Scientist: The target is a VOC family protein from Bacteroidota, possibly just one domain of it. The site covers several strands and their neighbouring loops, and the binder is a nanobody, numbered sequentially along its chain.

Target sequence: MKSIEVIMIPVKDRQKAKEFYLKLGYHVVIEASDPHGEPWIQMGLPEGEATISLAGFHAVVCETDNIEKEAQEFSAKGIQVGKIDDTPWGRFAWIKDLDGNGVCLHQKNS

Starting nanobody: QVQLVESGGGSVQAGGSLRLSCAASGKTSNIFLMGWFRQAPGKEREGVAALFLVNGGTYYADSVKGRFTVSLDNAKNTVYLQMNSLKPEDTALYYCAAAAVEEDEDGLLGWKWYWGQGTQVTVSA

Predicted complex (target, then binder):
């Protein structure tokens, strides 16, 4: 793992949480809402590339250069690594920690 | 559950433009990635364009770069695909897709892919 791309923060009220993080100096990167659905709210800081996602559970998304090699290394240590999902936009595999928090490996397309 | 509804398909002449819409509803807060795939007759489904919600990053297939633009409507859970300078080879059934993180039945985390029904785009020479 090279870097953290996203930190997912569980919140009870996404609009109130957004207002709180705006007071901390975060800015909105992505926001969308449906009158009948939950809003998509991603926030970041001016000089950082990592973002926070106001979400329903705890997770981190981390960049890797070689998802197969790292998945094999983690499995050799007894870590359960989820299926590698291939997409046109990158490769992803999920890990669940001892407390149920998510860790996602993300290999960008070269 | 997430539901995706596409609209905006149709027939145009080469050089024309279309704008596809994909409205997401339901449990949308865990969606990390929304994008567009297409499938022409006798071909495999291919990725066209996507929005990676983590950083606003956009991705395009080489065949559509500079002609297609993916975007998000900040007022709605709606992703658009603006298709300009359309060519006959762009003719296909276009699908909206979303990837959400969910637990499977074994308690492992993974992507759950949701798909729209598809909207036909036909480009005449």
């Amino acid at each position: 793992m090279k870097s953290i791309e996203v930190i997912m923060i569980p919140v009870k009220d996404r609009q109130k949480a957004k207002e709180f993080y705006l007071k901390l100096g975060y800015h909105v990167v992505i926001e969308a809402s449906d009158p009948h659905g939950e809003p998509w709210i991603q926030m970041g800081l001016p000089e950082g590339e990592a973002t926070i996602s106001l979400a329903g559970f705890h997770a981190v998304v981390c960049e890797t250069d070689n998802i197969e090699k790292e998945a094999q290394e983690f499995s050799a240590k007894g870590i359960q690594v989820g299926k590698i999902d291939d997409t046109p936009w990158g490769r992803f595999a999920w890990i669940k920690d001892l407390d149920g928090n998510g860790v996602c490996l993300h290999q960008k397309n070269s | 559950q997430v539901q995706l509804v596409e609209s905006g398909g149709g027939s145009v002449q080469a050089g024309g433009s279309l704008r596809l819409s994909c409205a997401a509803s339901g449990k949308t807060s865990n969606i990390f990635l929304m994008g567009w795939f297409r499938q022409a007759p006798g071909k495999e489904r291919e990725g066209v364009a996507a929005l990676f919600l983590v950083n606003g990053g956009t991705y395009y297939a080489d065949s559509v770069k500079g002609r297609f633009t993916v975007s998000l409507d900040n007022a709605k859970n709606t992703v658009y695909l603006q298709m300009n300078s359309l060519k006959p080879e762009d003719t296909a059934l276009y699908y909206c897709a979303a990837a959400a993180v969910e637990e499977d039945e074994d308690g492992l985390l993974g992507w759950k892919w949701y798909w729209g029904q598809g909207t036909q785009v036909t480009v005449s020479a």

Colleague: All the structures and binding outcomes here come from computation, and none from measurement.

Scientist: What does L53R/N55P/W111F do to the nanobody?

Colleague: It ranks better than the start, which has no reliable pose, and becomes the reference. In CDR2, Arg53 lies against target Met8 and Trp40 and hydrogen-bonds to Ser53, despite the like charge of target Arg14 nearby. Pro55 meets target Glu5 and Glu49. In CDR3, Phe111 rests on target Asp85, Phe92 and Trp94. Which change matters most is unclear.

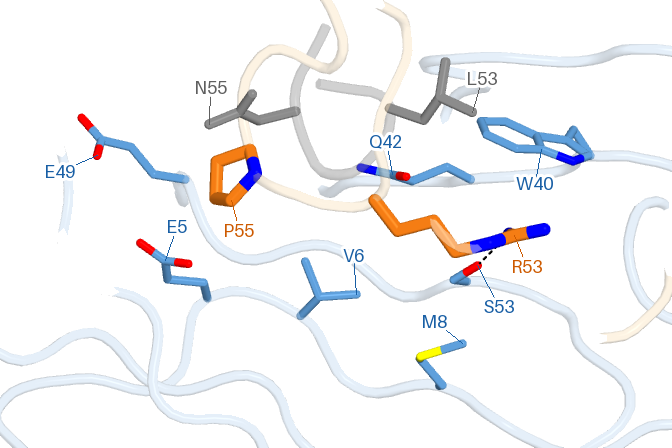
L53R and N55P near target Met8, Trp40, Ser53 and Glu5, with old side chains gray, new ones orange and target residues blue. Dashes in these pictures mark polar contacts in a single prediction; the discussion ignores those that don't recur across predictions.

Scientist: And L51A/E103M?

Colleague: It ranks about the same, so the reference stays. Binder position 51 only grazes target Trp40 either way. Met103 replaces a salt bridge to target Lys96 with packing, suggesting that the charge pair is dispensable.

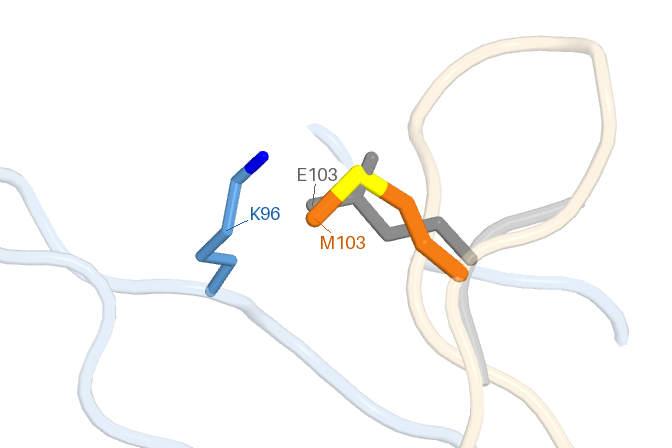
E103M beside target Lys96.

Scientist: How does F32V/Y59F fare?

Colleague: Predicted affinity is essentially unchanged, and neither change is kept. In CDR1, Phe32 contacts target Met8, Val61, Phe92 and Trp94, whereas the smaller valine touches Phe57. Binder Val54 picks up target Val61 and Phe92, perhaps compensating. Phe59 keeps tyrosine's contact with target Trp89 and adds Pro88.

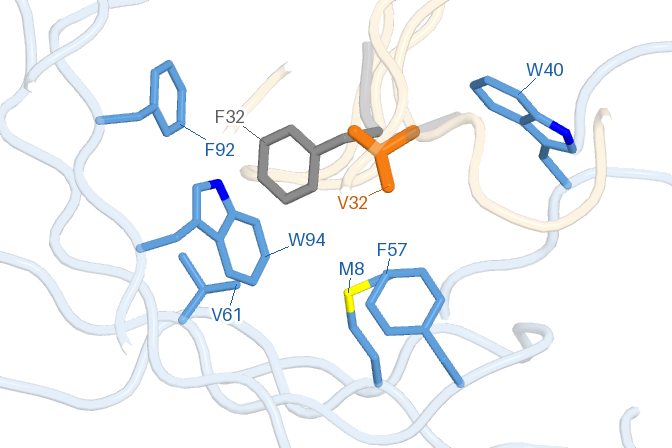
F32V among target Met8, Phe57, Val61, Phe92 and Trp94.

Scientist: What about G110D/F111Y?

Colleague: That ranks far worse, with no dependable pose. Binder Gly110 skims target Trp94, and Phe111 packs against it. A new charge or hydroxyl may be costly to bury by that aromatic surface, though either change could be responsible.

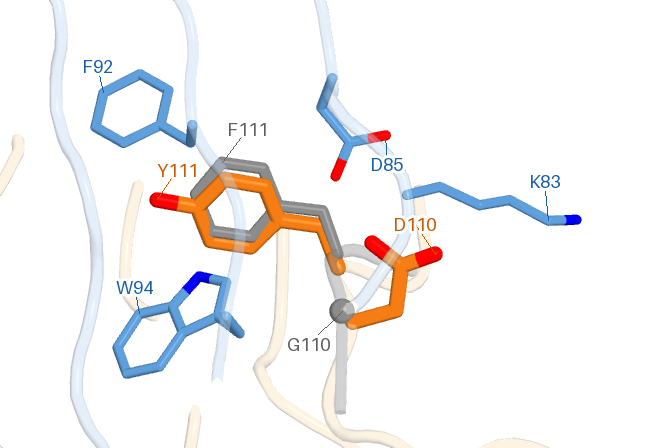
F111Y and G110D near target Asp85, Phe92 and Trp94.

Scientist: Does G26N/V101Y make a difference?

Colleague: It is predicted to bind more weakly. Binder position 26 has no lasting target contact before or after. Tyr101 touches target Phe57 and Trp94 just as valine does, so the larger ring finds no new partner. The contacts don't clearly explain the decline.

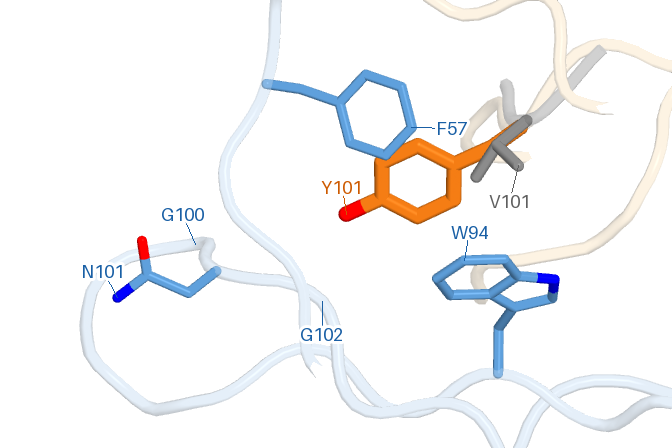
V101Y beside target Phe57 and Trp94.

Scientist: And V101L/G107S/L109I?

Colleague: It ranks worse. Leu101 keeps the same aromatic partners, Ser107 retains the backbone hydrogen bond to target Lys96, and Ile109 adds target Ile95 and Lys96 to its Trp94 contact. Extra contacts evidently don't guarantee a higher rank.

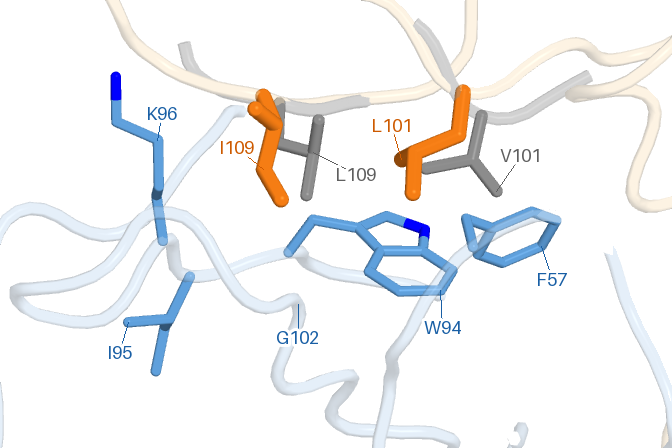
L109I and V101L near target Phe57, Trp94, Ile95 and Lys96.

Scientist: What happens with G35I/L108G?

Colleague: Predicted affinity is higher, and this becomes the reference. Ile35, in CDR1, reaches target Thr87, where glycine has no steady partner. Gly108 gives up leucine's packing on target Gln80 and Gly82, merely brushing Gln80. The added packing or a more flexible CDR3 could explain the gain.

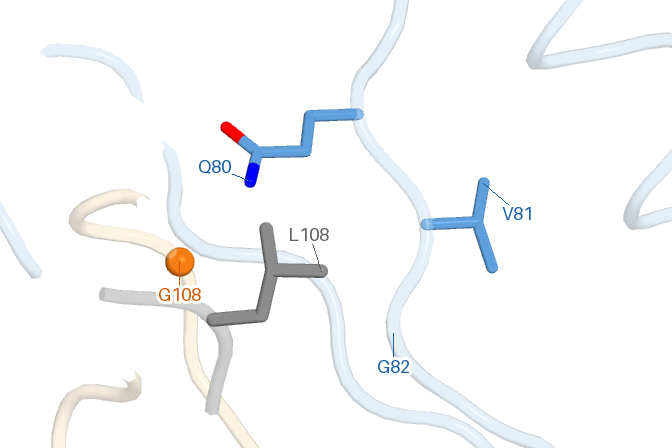
L108G by target Gln80, Val81 and Gly82.

Scientist: How about L33P/L109V?

Colleague: It ranks far worse and has no convincing pose. In the reference, Leu33 sits on target Phe92, and Leu109 on Trp94 and Lys96. Proline may distort CDR1, or valine may fit its spot poorly.

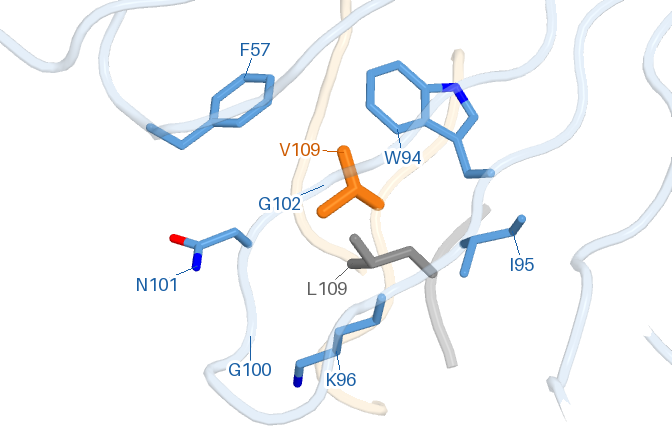
L109V near target Trp94, Ile95 and Lys96.

Scientist: What comes of N30I/T58R?

Colleague: It is predicted to bind far more tightly and takes over as the reference. Ile30 packs against target Phe57, which asparagine hardly reaches. Binder Thr58 has no stable contact, but arginine forms a salt bridge with target Asp34, lies along Pro39 and hydrogen-bonds to the Gly37 backbone. A long, positive side chain plausibly suits this acidic loop, though both changes may contribute.

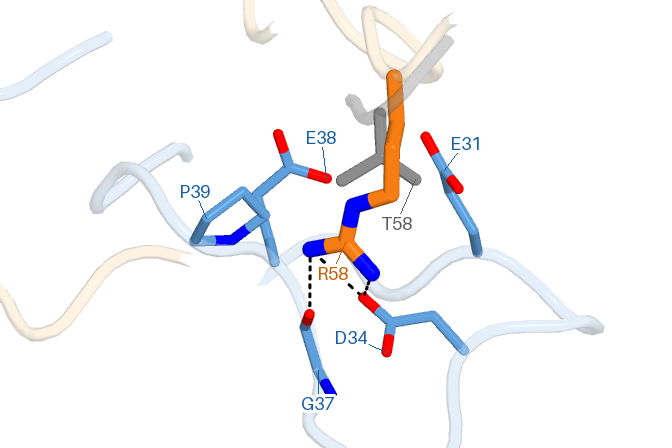
T58R at target Glu31, Asp34, Gly37, Glu38 and Pro39.

Scientist: And I31Y/G56A?

Colleague: The pair is predicted to impair binding. Tyr31 trades a glancing contact with target Trp40 for packing on Pro35. Binder Gly56 just skirts target Glu31 and Glu38, while alanine meets Val29 and Gln42. The pose shifts, and binder Ser29 loses its backbone hydrogen bond to target Gly56, which may outweigh the gains.

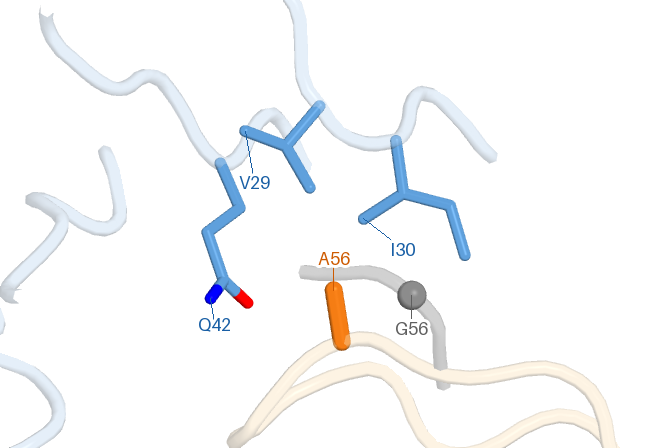
G56A near target Val29, Ile30 and Gln42, with the old binder laid onto the new pose.

Scientist: Where does V54Y/L109G/W113L land?

Colleague: It ranks far worse, without a trustworthy pose. In the reference, Val54 fits against target Val6 and His106, Leu109 touches Lys96, and Trp113 hydrogen-bonds to Asp85 while resting on Thr87. Tyrosine could crowd the first spot, glycine removes a side chain, and leucine lacks tryptophan's hydrogen-bond donor.

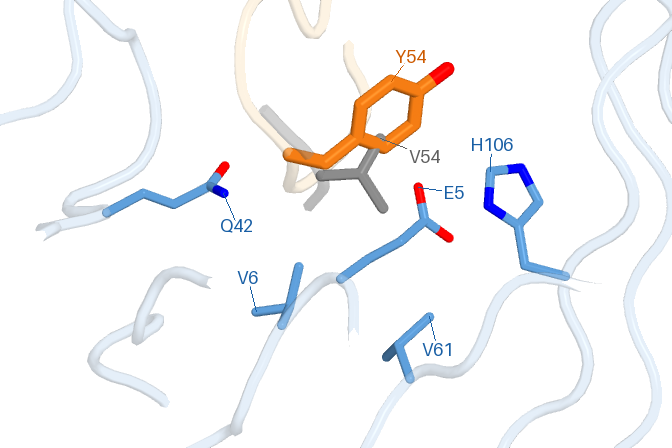
V54Y near target Val6, Gln42 and His106, with the variant laid onto the earlier design's pose.

Scientist: What of L51I/F52R/F111M?

Colleague: Predicted affinity is far lower, and no clear pose emerges. Binder Leu51 packs with target Pro39 and Trp40, Phe52 with Trp89 and Phe92, and Phe111 with Asp85, Phe92 and Trp94. Removing both rings and bringing a charge to an aromatic patch is a plausible cause.

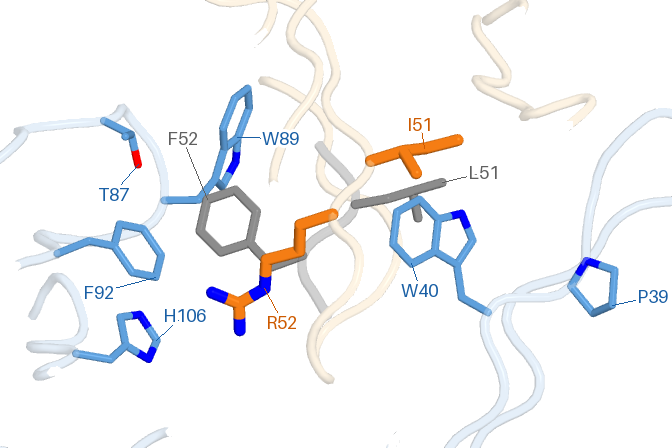
F52R and L51I near target Pro39, Trp40, Trp89 and Phe92.

Scientist: And A50H/V101L?

Colleague: That design ranks far worse, its pose unresolved. Binder Ala50 sits against target Trp89, where histidine may be too bulky. Leucine, replacing the valine on target Phe57 and Trp94, also appears in an earlier lower-ranked design, so it could share the blame.

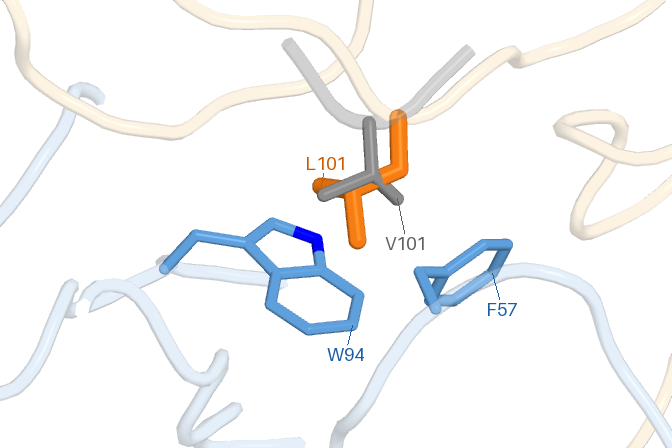
V101L beside target Phe57 and Trp94.

Scientist: How does I30F/L33I compare?

Colleague: It ranks level with the reference, which stays. Phe30 keeps target Phe57 and adds Gly56, and Ile33 touches Phe92 as leucine does. Both positions seem to tolerate another hydrophobic side chain.

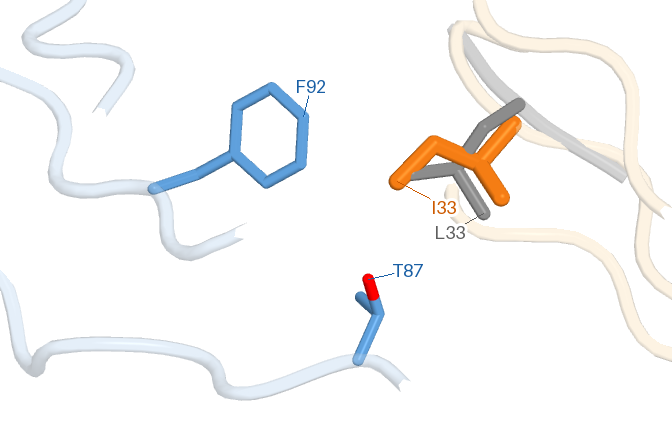
L33I near target Thr87 and Phe92.

Scientist: What does R53Q/G56P do?

Colleague: It is predicted to bind more weakly, and the pose moves. Gln53 keeps target Trp40 and Ser53 and gains Gln42, but loses arginine's contact with Met8 and its hydrogen bond to the Leu54 backbone. Pro56 meets target Val29, Ile30 and Gln42. Binder Ser29 again loses its backbone bond, so displacement may be the problem.

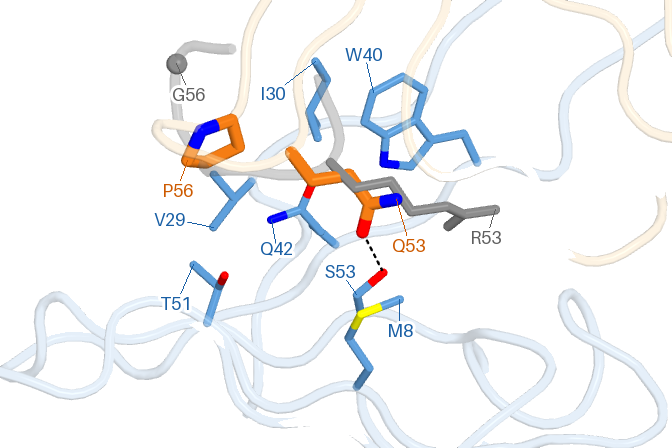
R53Q and G56P near target Met8, Val29, Trp40, Gln42 and Ser53.

Scientist: And G56F/V101P/D106N?

Colleague: It ranks better and becomes the reference. Phe56 packs against target Val29, Glu38 and Gln42, and binder Ser29 keeps its backbone bond. The ring may fill space there without displacing the binder. Pro101 retains target Phe57 and Trp94, and Asn106 makes a backbone hydrogen bond to Gln80, which aspartate scarcely touches. The credit can't be divided among them.

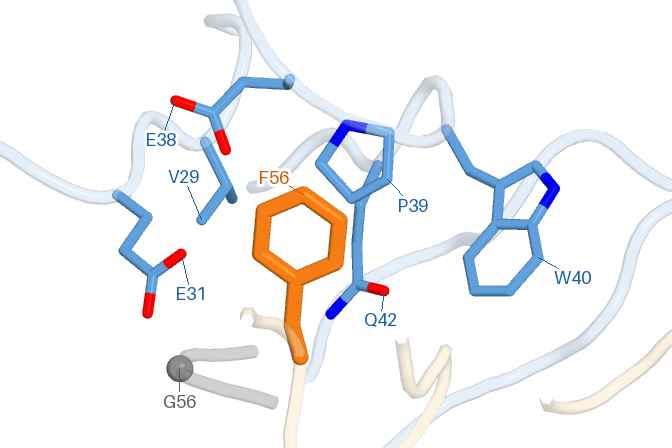
G56F near target Val29, Glu38 and Gln42.

Scientist: Which design is best overall?

Colleague: That one, combining N30I/G35I/L53R/N55P/G56F/T58R/V101P/D106N/L108G/W111F. It ranks far better than the start, and its interface is modelled with confidence.

Final nanobody: QVQLVESGGGSVQAGGSLRLSCAASGKTSIIFLMIWFRQAPGKEREGVAALFRVPFGRYYADSVKGRFTVSLDNAKNTVYLQMNSLKPEDTALYYCAAAAPEEDENGGLGFKWYWGQGTQVTVSA

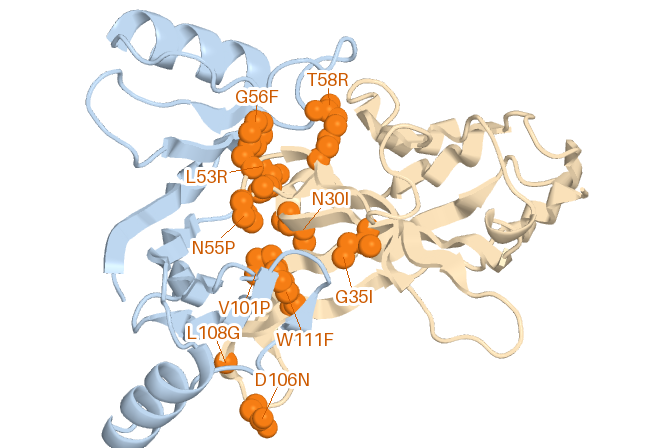
The whole final complex, with the target pale blue, the binder pale orange and side chains that differ from the start as orange spheres.

Scientist: So what does this target want from a binder?

Colleague: The predictions favor hydrophobic cover for the target's Phe57, Trp89, Phe92 and Trp94. The binder supplies it through phenylalanines at 52 and 111, leucine at 109, a small residue at 50, a compact one at 101, and nonpolar side chains at 30 and 32, where there is some latitude.

Around that, they favor binder Arg58 against target Glu31, Asp34 and Glu38, Arg53 reaching Met8, Trp40 and Ser53, Val54 by Val6 and His106, and Phe56 by Val29 and Gln42. Binder Trp113 donates a hydrogen bond to target Asp85, and the backbones of Ser29 and Gly107 bond to target Gly56 and Lys96, respectively.

They disfavor designs with charge at binder positions 52 or 110, extra bulk at 50, 54 or 101, proline at 33, replacements for Leu109 or Phe111, or a shift that breaks the Ser29 bond. Since every design combines changes, these preferences remain inferences.